Researcher: The target is a DUF1652 domain-containing protein from Pseudomonas, with this sequence: MFLSALELRNIIESSFLPKRCQCTLSPDLSMTVKVYSDRETDHLDLMVTGINAKQLNGCREINDLIAELRSDMQLRTMADAQPLHPDRKAL

The starting minibinder is: SRRRPLSPGEEEEDNRYFREQLDIFERVMDYLRRRLGPRAAPRIRPFAFLYRHAVYDALDEGYRDFARETFERARRIMPPEEVEEARRALEQ

Modelled complex:
Amino acid sequence: MFLSALELRNIIESSFLPKRCQCTLSPDLSMTVKVYSDRETDHLDLMVTGINAKQLNGCREINDLIAELRSDMQLRTMADAQPLHPDRKAL
Amino acid sequence: SRRRPLSPGEEEEDNRYFREQLDIFERVMDYLRRRLGPRAAPRIRPFAFLYRHAVYDALDEGYRDFARETFERARRIMPPEEVEEARRALEQ
């Protein structure tokens, strides 16, 4: 394996700082990544399960995963911000 | 890799994309140094392995200019003996 499980988790969790990130890796190399909100303790800005860590065997593969996760988090955060009514609430 | 060979334009685009990802790692390592001071070292050390692999991967693909560029990032965080090995490989 290119990196140890601990090294891989460290890189992924660090990539989302200052947000708290929990990366869990099962014995079958299935990975879950949770990124928590800065504002609410139990709120997730991102949760992705079923990541195949067996394919993370090089720097490009790890970079590609992190970039995808960050893009997904940005899209999710933007979508969450839109449900609020605009300043038309004066009604 | 098992991917089909990339055209020259696809190779340059792939390297540009990869460079942008390395910029993210640089910002993360800077953040760790500011927040943790000397305690950042165990968190930064795994990134040195990534950067070493990135240099040799670029050399294996024949991207010597990109490999040299990547080396300039990597030498700041790699152990000295690994820096010298990579430097010699680039001089080949």

Modeller: The structures and binding effects are all computed predictions, presumably reasonable guesses but not measurements.

Researcher: The first design mutates the binder with N15D+F66Q. N15 hydrogen-bonds to target R60, which F66 only grazes. Is it predicted to bind worse than the start?

Modeller: Yes, worse, so the start remains the incumbent. The binder cannot be placed confidently, leaving no new contacts to read. Aspartate might seem a natural partner for arginine, and the loss is unexplained.

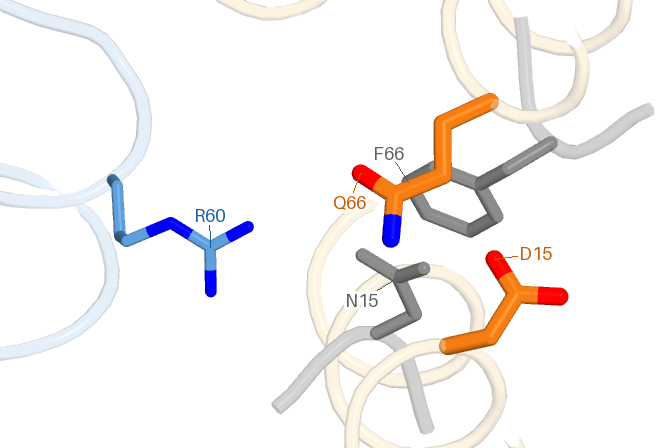
N15D+F66Q beside target R60, with old side chains in gray, new ones in orange and target residues in blue. Throughout, dashed lines are the polar contacts of just the one model drawn; the text follows the consensus of the predictions, so the two can differ.

Researcher: Binder L50 rests against target F2, I11 and C59, and binder A54 against C59. Does L50R+A54L weaken or strengthen the modelled association?

Modeller: It weakens it greatly, and no reliable pose emerges. Arginine probably brings a charge into a hydrophobic patch, while leucine may crowd a space that fits alanine.

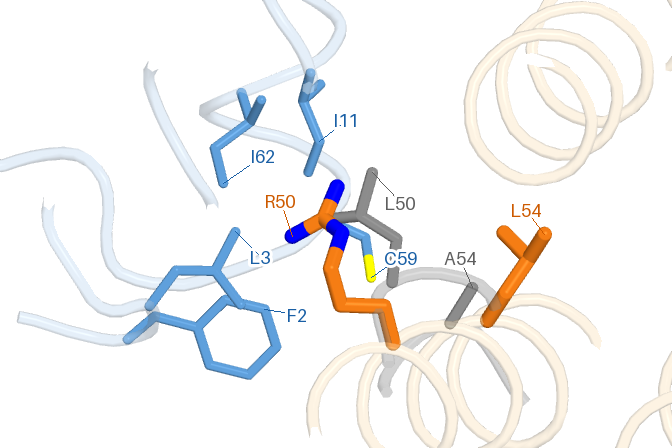
L50R+A54L with target F2, L3, I11, C59 and I62.

Researcher: Binder Q21 lies against target N63 and A67, and binder A54 meets target C59. Is Q21R+A54V expected to improve or spoil binding?

Modeller: To spoil it. The bound arrangement is uncertain. Position 54 may have little room for branching, but the longer, charged arginine could equally be responsible.

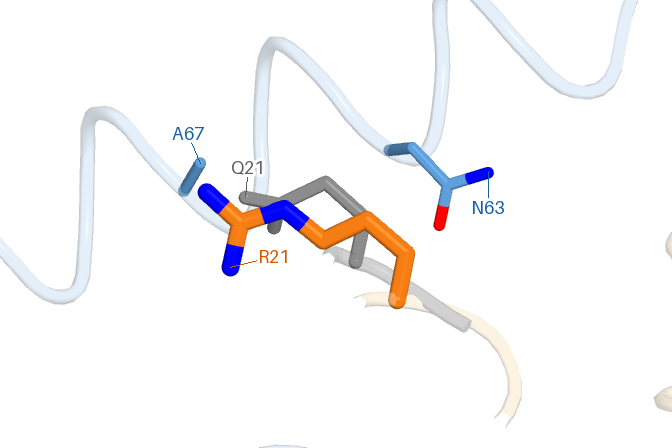
Q21R with target N63 and A67.

Researcher: Binder F25 contacts target N63 and I66, while binder Y31 covers target L17 and P18. Is F25L+Y31R predicted to bind worse than the incumbent?

Modeller: Yes, worse, with no dependable placement. Both mutations remove aromatic rings, whose broad faces plausibly help seat the binder's first helix.

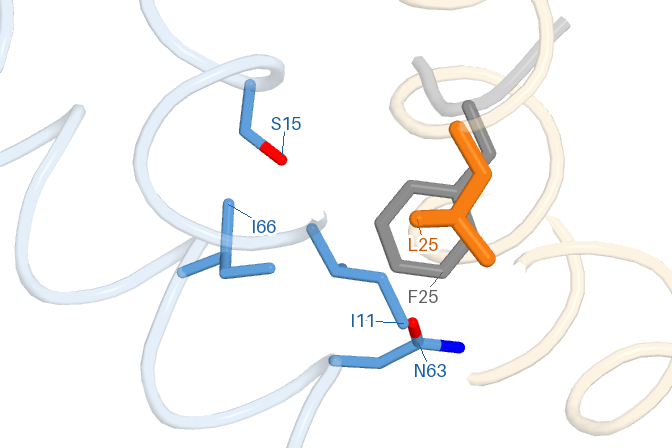
F25L laid onto the earlier design's pose, with target I11, S15, N63 and I66.

Researcher: Binder F18 sits against target C59, R60 and N63, and binder F47 against target I11 and S14. Does F18V+F47R weaken or strengthen the computed association?

Modeller: It weakens it. The new contacts are unresolved, but valine may be too short to replace the ring, and arginine is probably a poor neighbour for target I11.

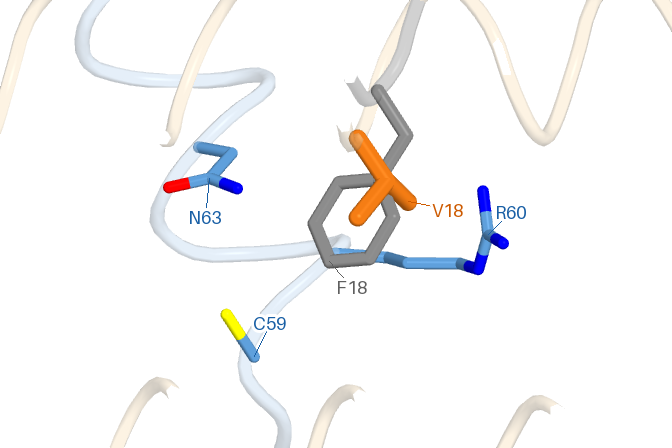
F18V overlaid on the earlier design's pose, with target C59, R60 and N63.

Researcher: Binder R3, in a loop, has no lasting target contact, while binder P46 touches target E7 and I11. Does R3Y+P46H tend to improve or spoil predicted binding?

Modeller: It tends to spoil it, and the pose becomes uncertain. I suspect histidine fits poorly where compact proline sits, although that mutation is not isolated.

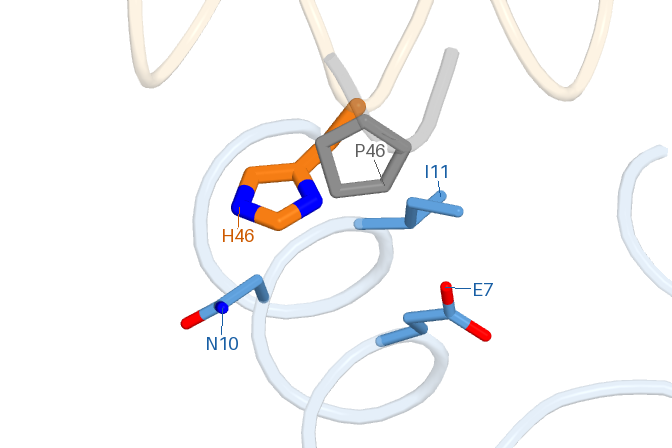
P46H with target E7, N10 and I11.

Researcher: Binder Y17 skims target D64 and A67, and binder F18 meets target C59, R60 and N63. Is Y17E+F18R expected to bind worse than the incumbent?

Modeller: Yes, worse. There is no trustworthy geometry, but like charges may repel: the glutamate would lie near target D64 and the arginine near target R60.

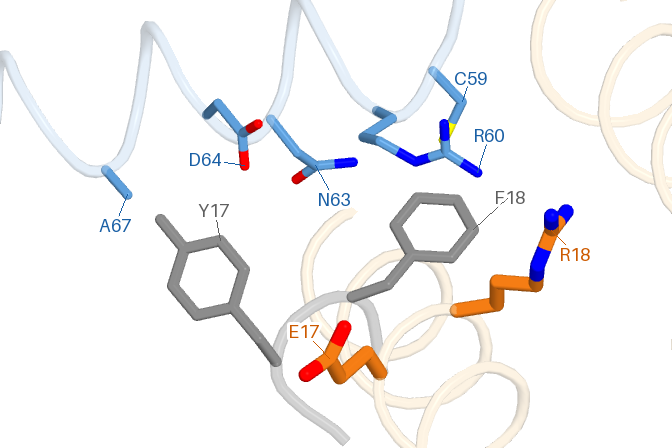
Y17E+F18R with target C59, R60, N63, D64 and A67.

Researcher: Y17H+F18M replaces the same rings, one near target D64 and A67, the other on target C59, R60 and N63. Does it weaken or strengthen the modelled association?

Modeller: It does neither, so the incumbent stays. Both new residues keep the old contacts, and binder L50 also reaches target I62. Methionine, flexible and nonpolar, seems an adequate substitute for phenylalanine here.

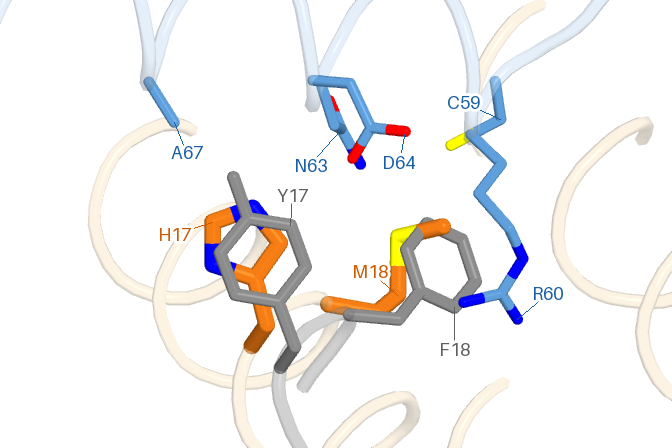
Y17H+F18M with target C59, R60, N63, D64 and A67.

Researcher: Binder F25 leans on target N63 and I66, and binder L50 on target F2, I11 and C59. Is F25L+L50E predicted to improve or spoil binding?

Modeller: To spoil it, with no convincing pose. Burying glutamate among nonpolar groups is probably costly. However, both designs containing F25L lose ground, so the missing ring may matter too.

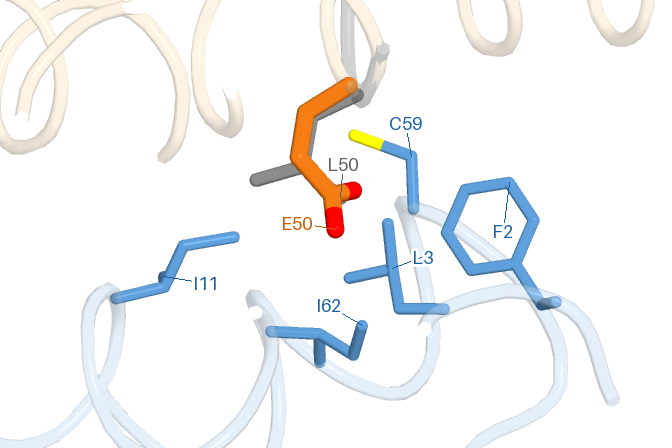
L50E laid onto the earlier design's pose, with target F2, L3, I11, C59 and I62.

Researcher: Binder I24 just brushes target R70, and binder F49 rests on target L3. Is I24L+F49K predicted to bind worse than the incumbent?

Modeller: No, far better, and it becomes the incumbent. Binder L24 settles against target R70, while binder K49 keeps the L3 contact and forms a salt bridge with target E7. Binder Y17 gains packing against target A67, and binder H53 meets target C59 and hydrogen-bonds to its backbone, though binder L50 leaves target F2. Lysine plausibly suits this spot because its carbon chain can pack while its tip pairs with the acid, but the two mutations' shares cannot be separated.

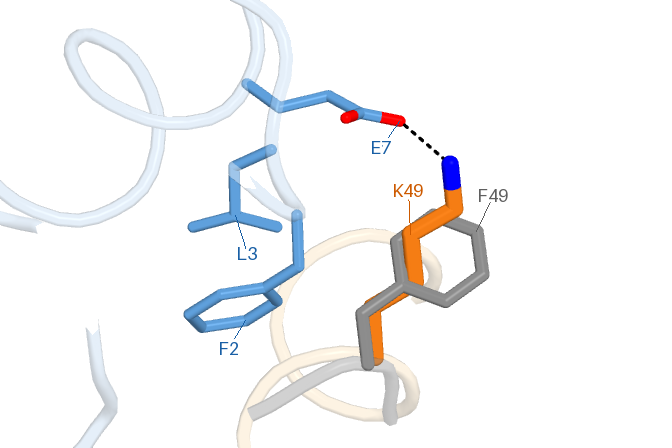
F49K with target F2, L3 and E7.

Researcher: With I24L+F49K carried forward, binder F18 contacts target C59, R60 and N63, and binder L24 contacts target R70. Does F18L+L24Y weaken or strengthen the computed association?

Modeller: Neither, so it is not kept. Binder L18 holds target R60 and N63 but loses C59. Binder Y24 lies against target R70 and S15, hydrogen-bonding to the latter's backbone. The gain and loss may cancel.

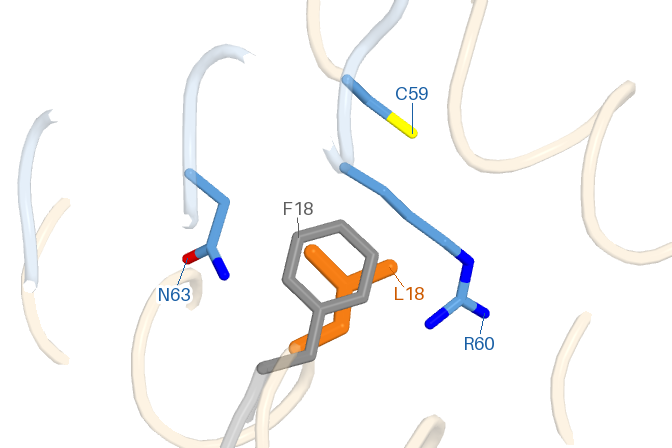
F18L with target C59, R60 and N63.

Researcher: Binder L50 touches target I11 and C59. Binder D57 also touches C59 and forms a salt bridge with target R60. Does L50A+D57N tend to improve or spoil predicted binding?

Modeller: It spoils it badly, leaving no reliable placement. Alanine probably leaves a hydrophobic gap, and neutral asparagine cannot form the salt bridge. Either could dominate.

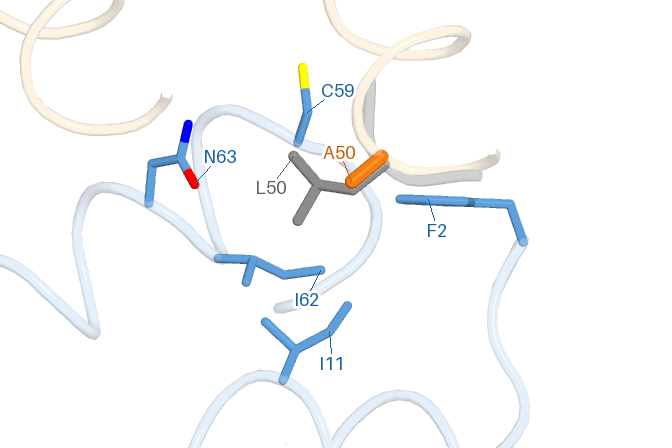
L50A overlaid on the earlier design's pose, with target F2, I11, C59, I62 and N63.

Researcher: Binder L50 sits on target I11 and C59. Binder H53 meets target F2, G58 and C59, hydrogen-bonding to the C59 backbone. Is L50F+H53M expected to bind worse than the incumbent?

Modeller: No, it is about equivalent, and the incumbent stays. Binder F50 adds target I62 and N63, while binder M53 keeps F2 and C59 without the hydrogen bond. Binder D57 loses target C59 and R60, but binder E61 takes over the salt bridge. The larger hydrophobe may offset the losses.

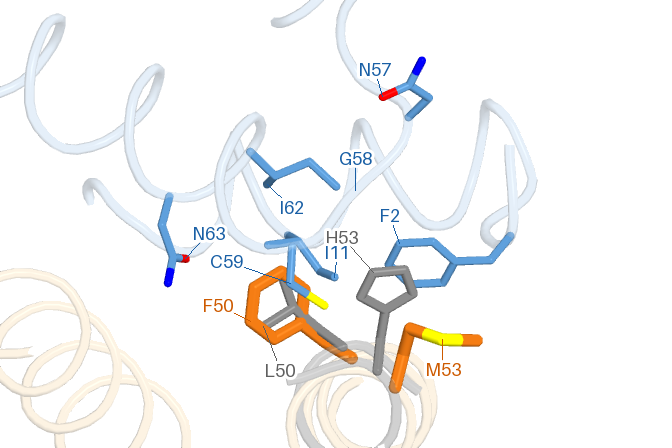
L50F+H53M with target F2, I11, G58, C59, I62 and N63.

Researcher: Binder Q21 now contacts target N63, and binder V28 contacts target S14. Does Q21M+V28I weaken or strengthen the modelled association?

Modeller: It does neither and is set aside. Binder M21 spreads over target N63, I66 and A67, and binder I28 over target S14 and S15. These nonpolar side chains apparently fit, but broader contact brings no clear predicted benefit.

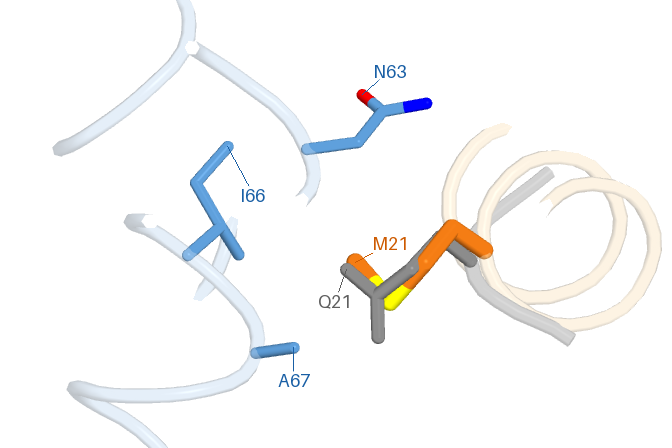
Q21M with target N63, I66 and A67.

Researcher: Binder N15 hydrogen-bonds to target R60. Binder H53 touches target F2, G58 and C59 and bonds to the C59 backbone. Is N15E+H53Q predicted to improve or spoil binding?

Modeller: Seemingly neither, so the incumbent stands. Binder E15 has no persistent contact, and binder Q53 keeps target F2 and C59. Binder F18 and D57 lose C59, and D57 loses its salt bridge. New hydrogen bonds from binder Y17 to target N63 and D64 may compensate.

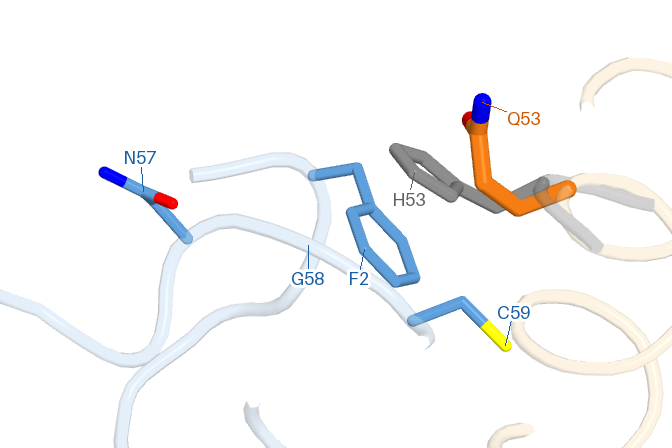
H53Q with target F2, N57, G58 and C59.

Researcher: Binder R43 hydrogen-bonds to target N10 and S14, also reaching N10 through its own backbone. Binder Y56 has no stable target contact. Is R43Y+Y56R predicted to bind worse than the incumbent?

Modeller: Yes, far worse. Binder Y43 only grazes target N10, and binder R56 finds no steady partner. Binder H53 also loses target C59, and binder Y17 loses target A67. The likeliest cause is that rigid tyrosine cannot reproduce arginine's hydrogen bonds, though Y56R may contribute.

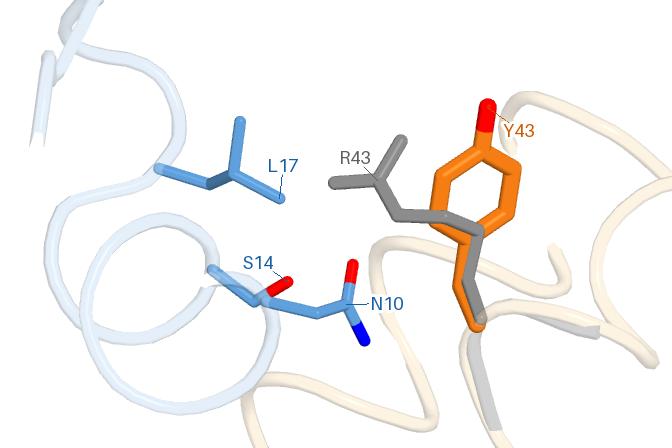
R43Y with target N10, S14 and L17.

Researcher: Binder L32 rests on target L17. Binder K49 lies against target L3 and forms a salt bridge with target E7. Does L32I+K49R weaken or strengthen the computed association?

Modeller: It weakens it sharply. Binder I32 keeps L17. Binder R49 keeps the salt bridge and bonds to the backbone of target F2, but stops packing against L3 and E7. Binder H53 and D57 lose packing against target C59. Arginine's broad tip may shift the second helix, or isoleucine's branching may disturb the first; the contacts do not settle which.

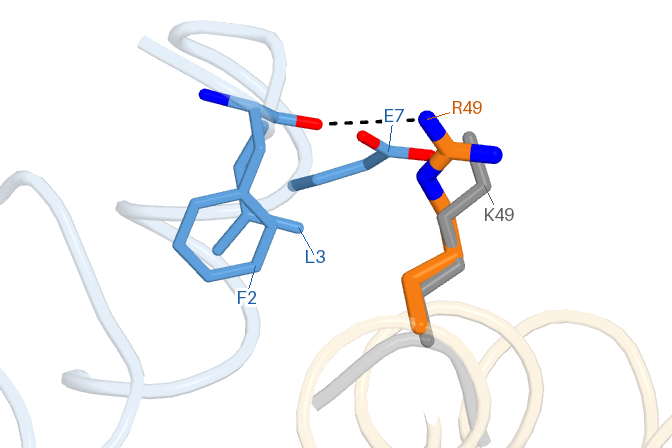
K49R with target F2, L3 and E7.

Researcher: Binder P46 meets target E7 and I11, and binder H53 meets target F2, G58 and C59, with its hydrogen bond to that backbone. Does P46V+H53S tend to improve or spoil predicted binding?

Modeller: It spoils it severely. Binder V46 keeps both partners, but binder S53 retains only F2. Binder R43 loses its bonds to target N10, and binder D57 its packing against C59. Serine may be too short, or replacing proline may reposition the helix.

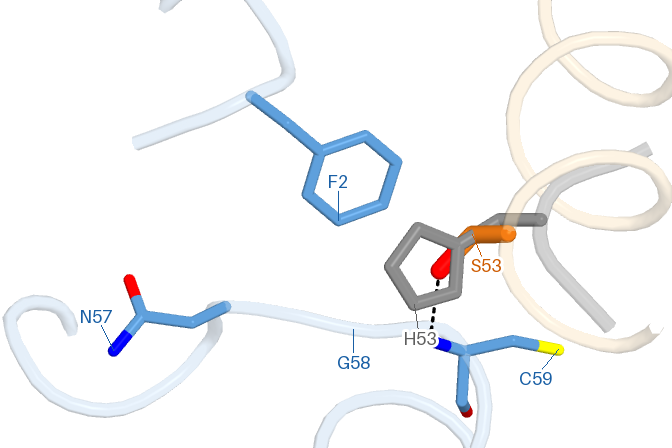
H53S with target F2, N57, G58 and C59.

Researcher: Binder Y17 rests on target A67, and binder F25 on target N63 and I66. Is Y17K+F25Y expected to bind worse than the incumbent?

Modeller: No, better, and it becomes the incumbent. Binder K17 makes no lasting contact, while binder Y25 preserves the ring's packing and adds a hydrogen bond to target N63. Pairing a hydroxyl with that amide plausibly helps, although Y17K could contribute indirectly.

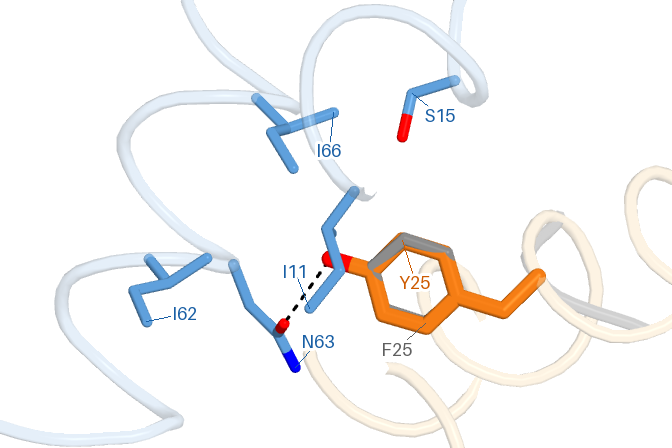
F25Y with target I11, S15, I62, N63 and I66.

Researcher: Which design ranks highest overall?

Modeller: The one carrying Y17K+I24L+F25Y+F49K, which has a confidently modelled interface and is predicted to bind far better than the start: SRRRPLSPGEEEEDNRKFREQLDLYERVMDYLRRRLGPRAAPRIRPFAKLYRHAVYDALDEGYRDFARETFERARRIMPPEEVEEARRALEQ

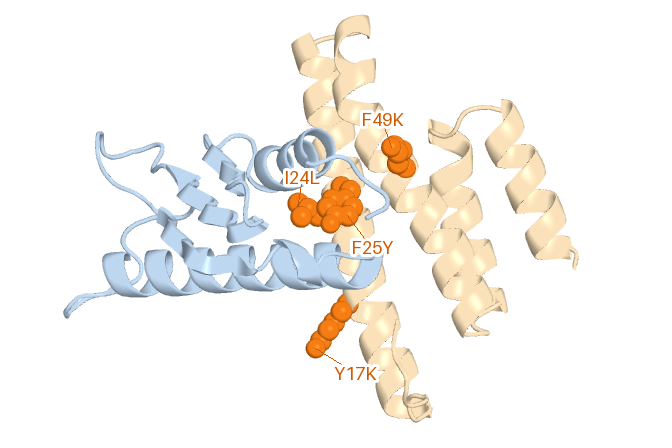
The whole final complex, with the target in pale blue, the binder in pale orange and side chains that differ from the start as orange spheres.

Researcher: What does this target want from a binder?

Modeller: The predictions favor two helices with nonpolar packing bordered by polar partners, though the paired mutations make each position's preference an inference.

On the binder's first helix, they favor a sizeable hydrophobe at 18, where phenylalanine, methionine and leucine all appear to serve, leucine or tyrosine at 24 against target R70, and tyrosine at 25 to pack and hydrogen-bond at target N63. Binder Y31 and L32 cover target L17, while binder D14, with D57 from the second helix, supplies negative charge for target R60.

On the second helix, they favor arginine at 43 for target N10 and S14, and lysine at 49 for target L3 and E7. The patch around target I11 and C59 takes proline at 46, phenylalanine at 47, leucine or phenylalanine at 50, and small alanine at 54. Position 53 seems to need enough length to span target F2 and C59, as histidine, methionine and glutamine do.

The predictions disfavor designs that put charges at binder positions 18, 47 or 50, shrink 50 or 53, enlarge 54, or remove the ring at 25. Even conservative mutations deserve caution, since L32I+K49R preserves the chemistry yet is predicted to bind far worse.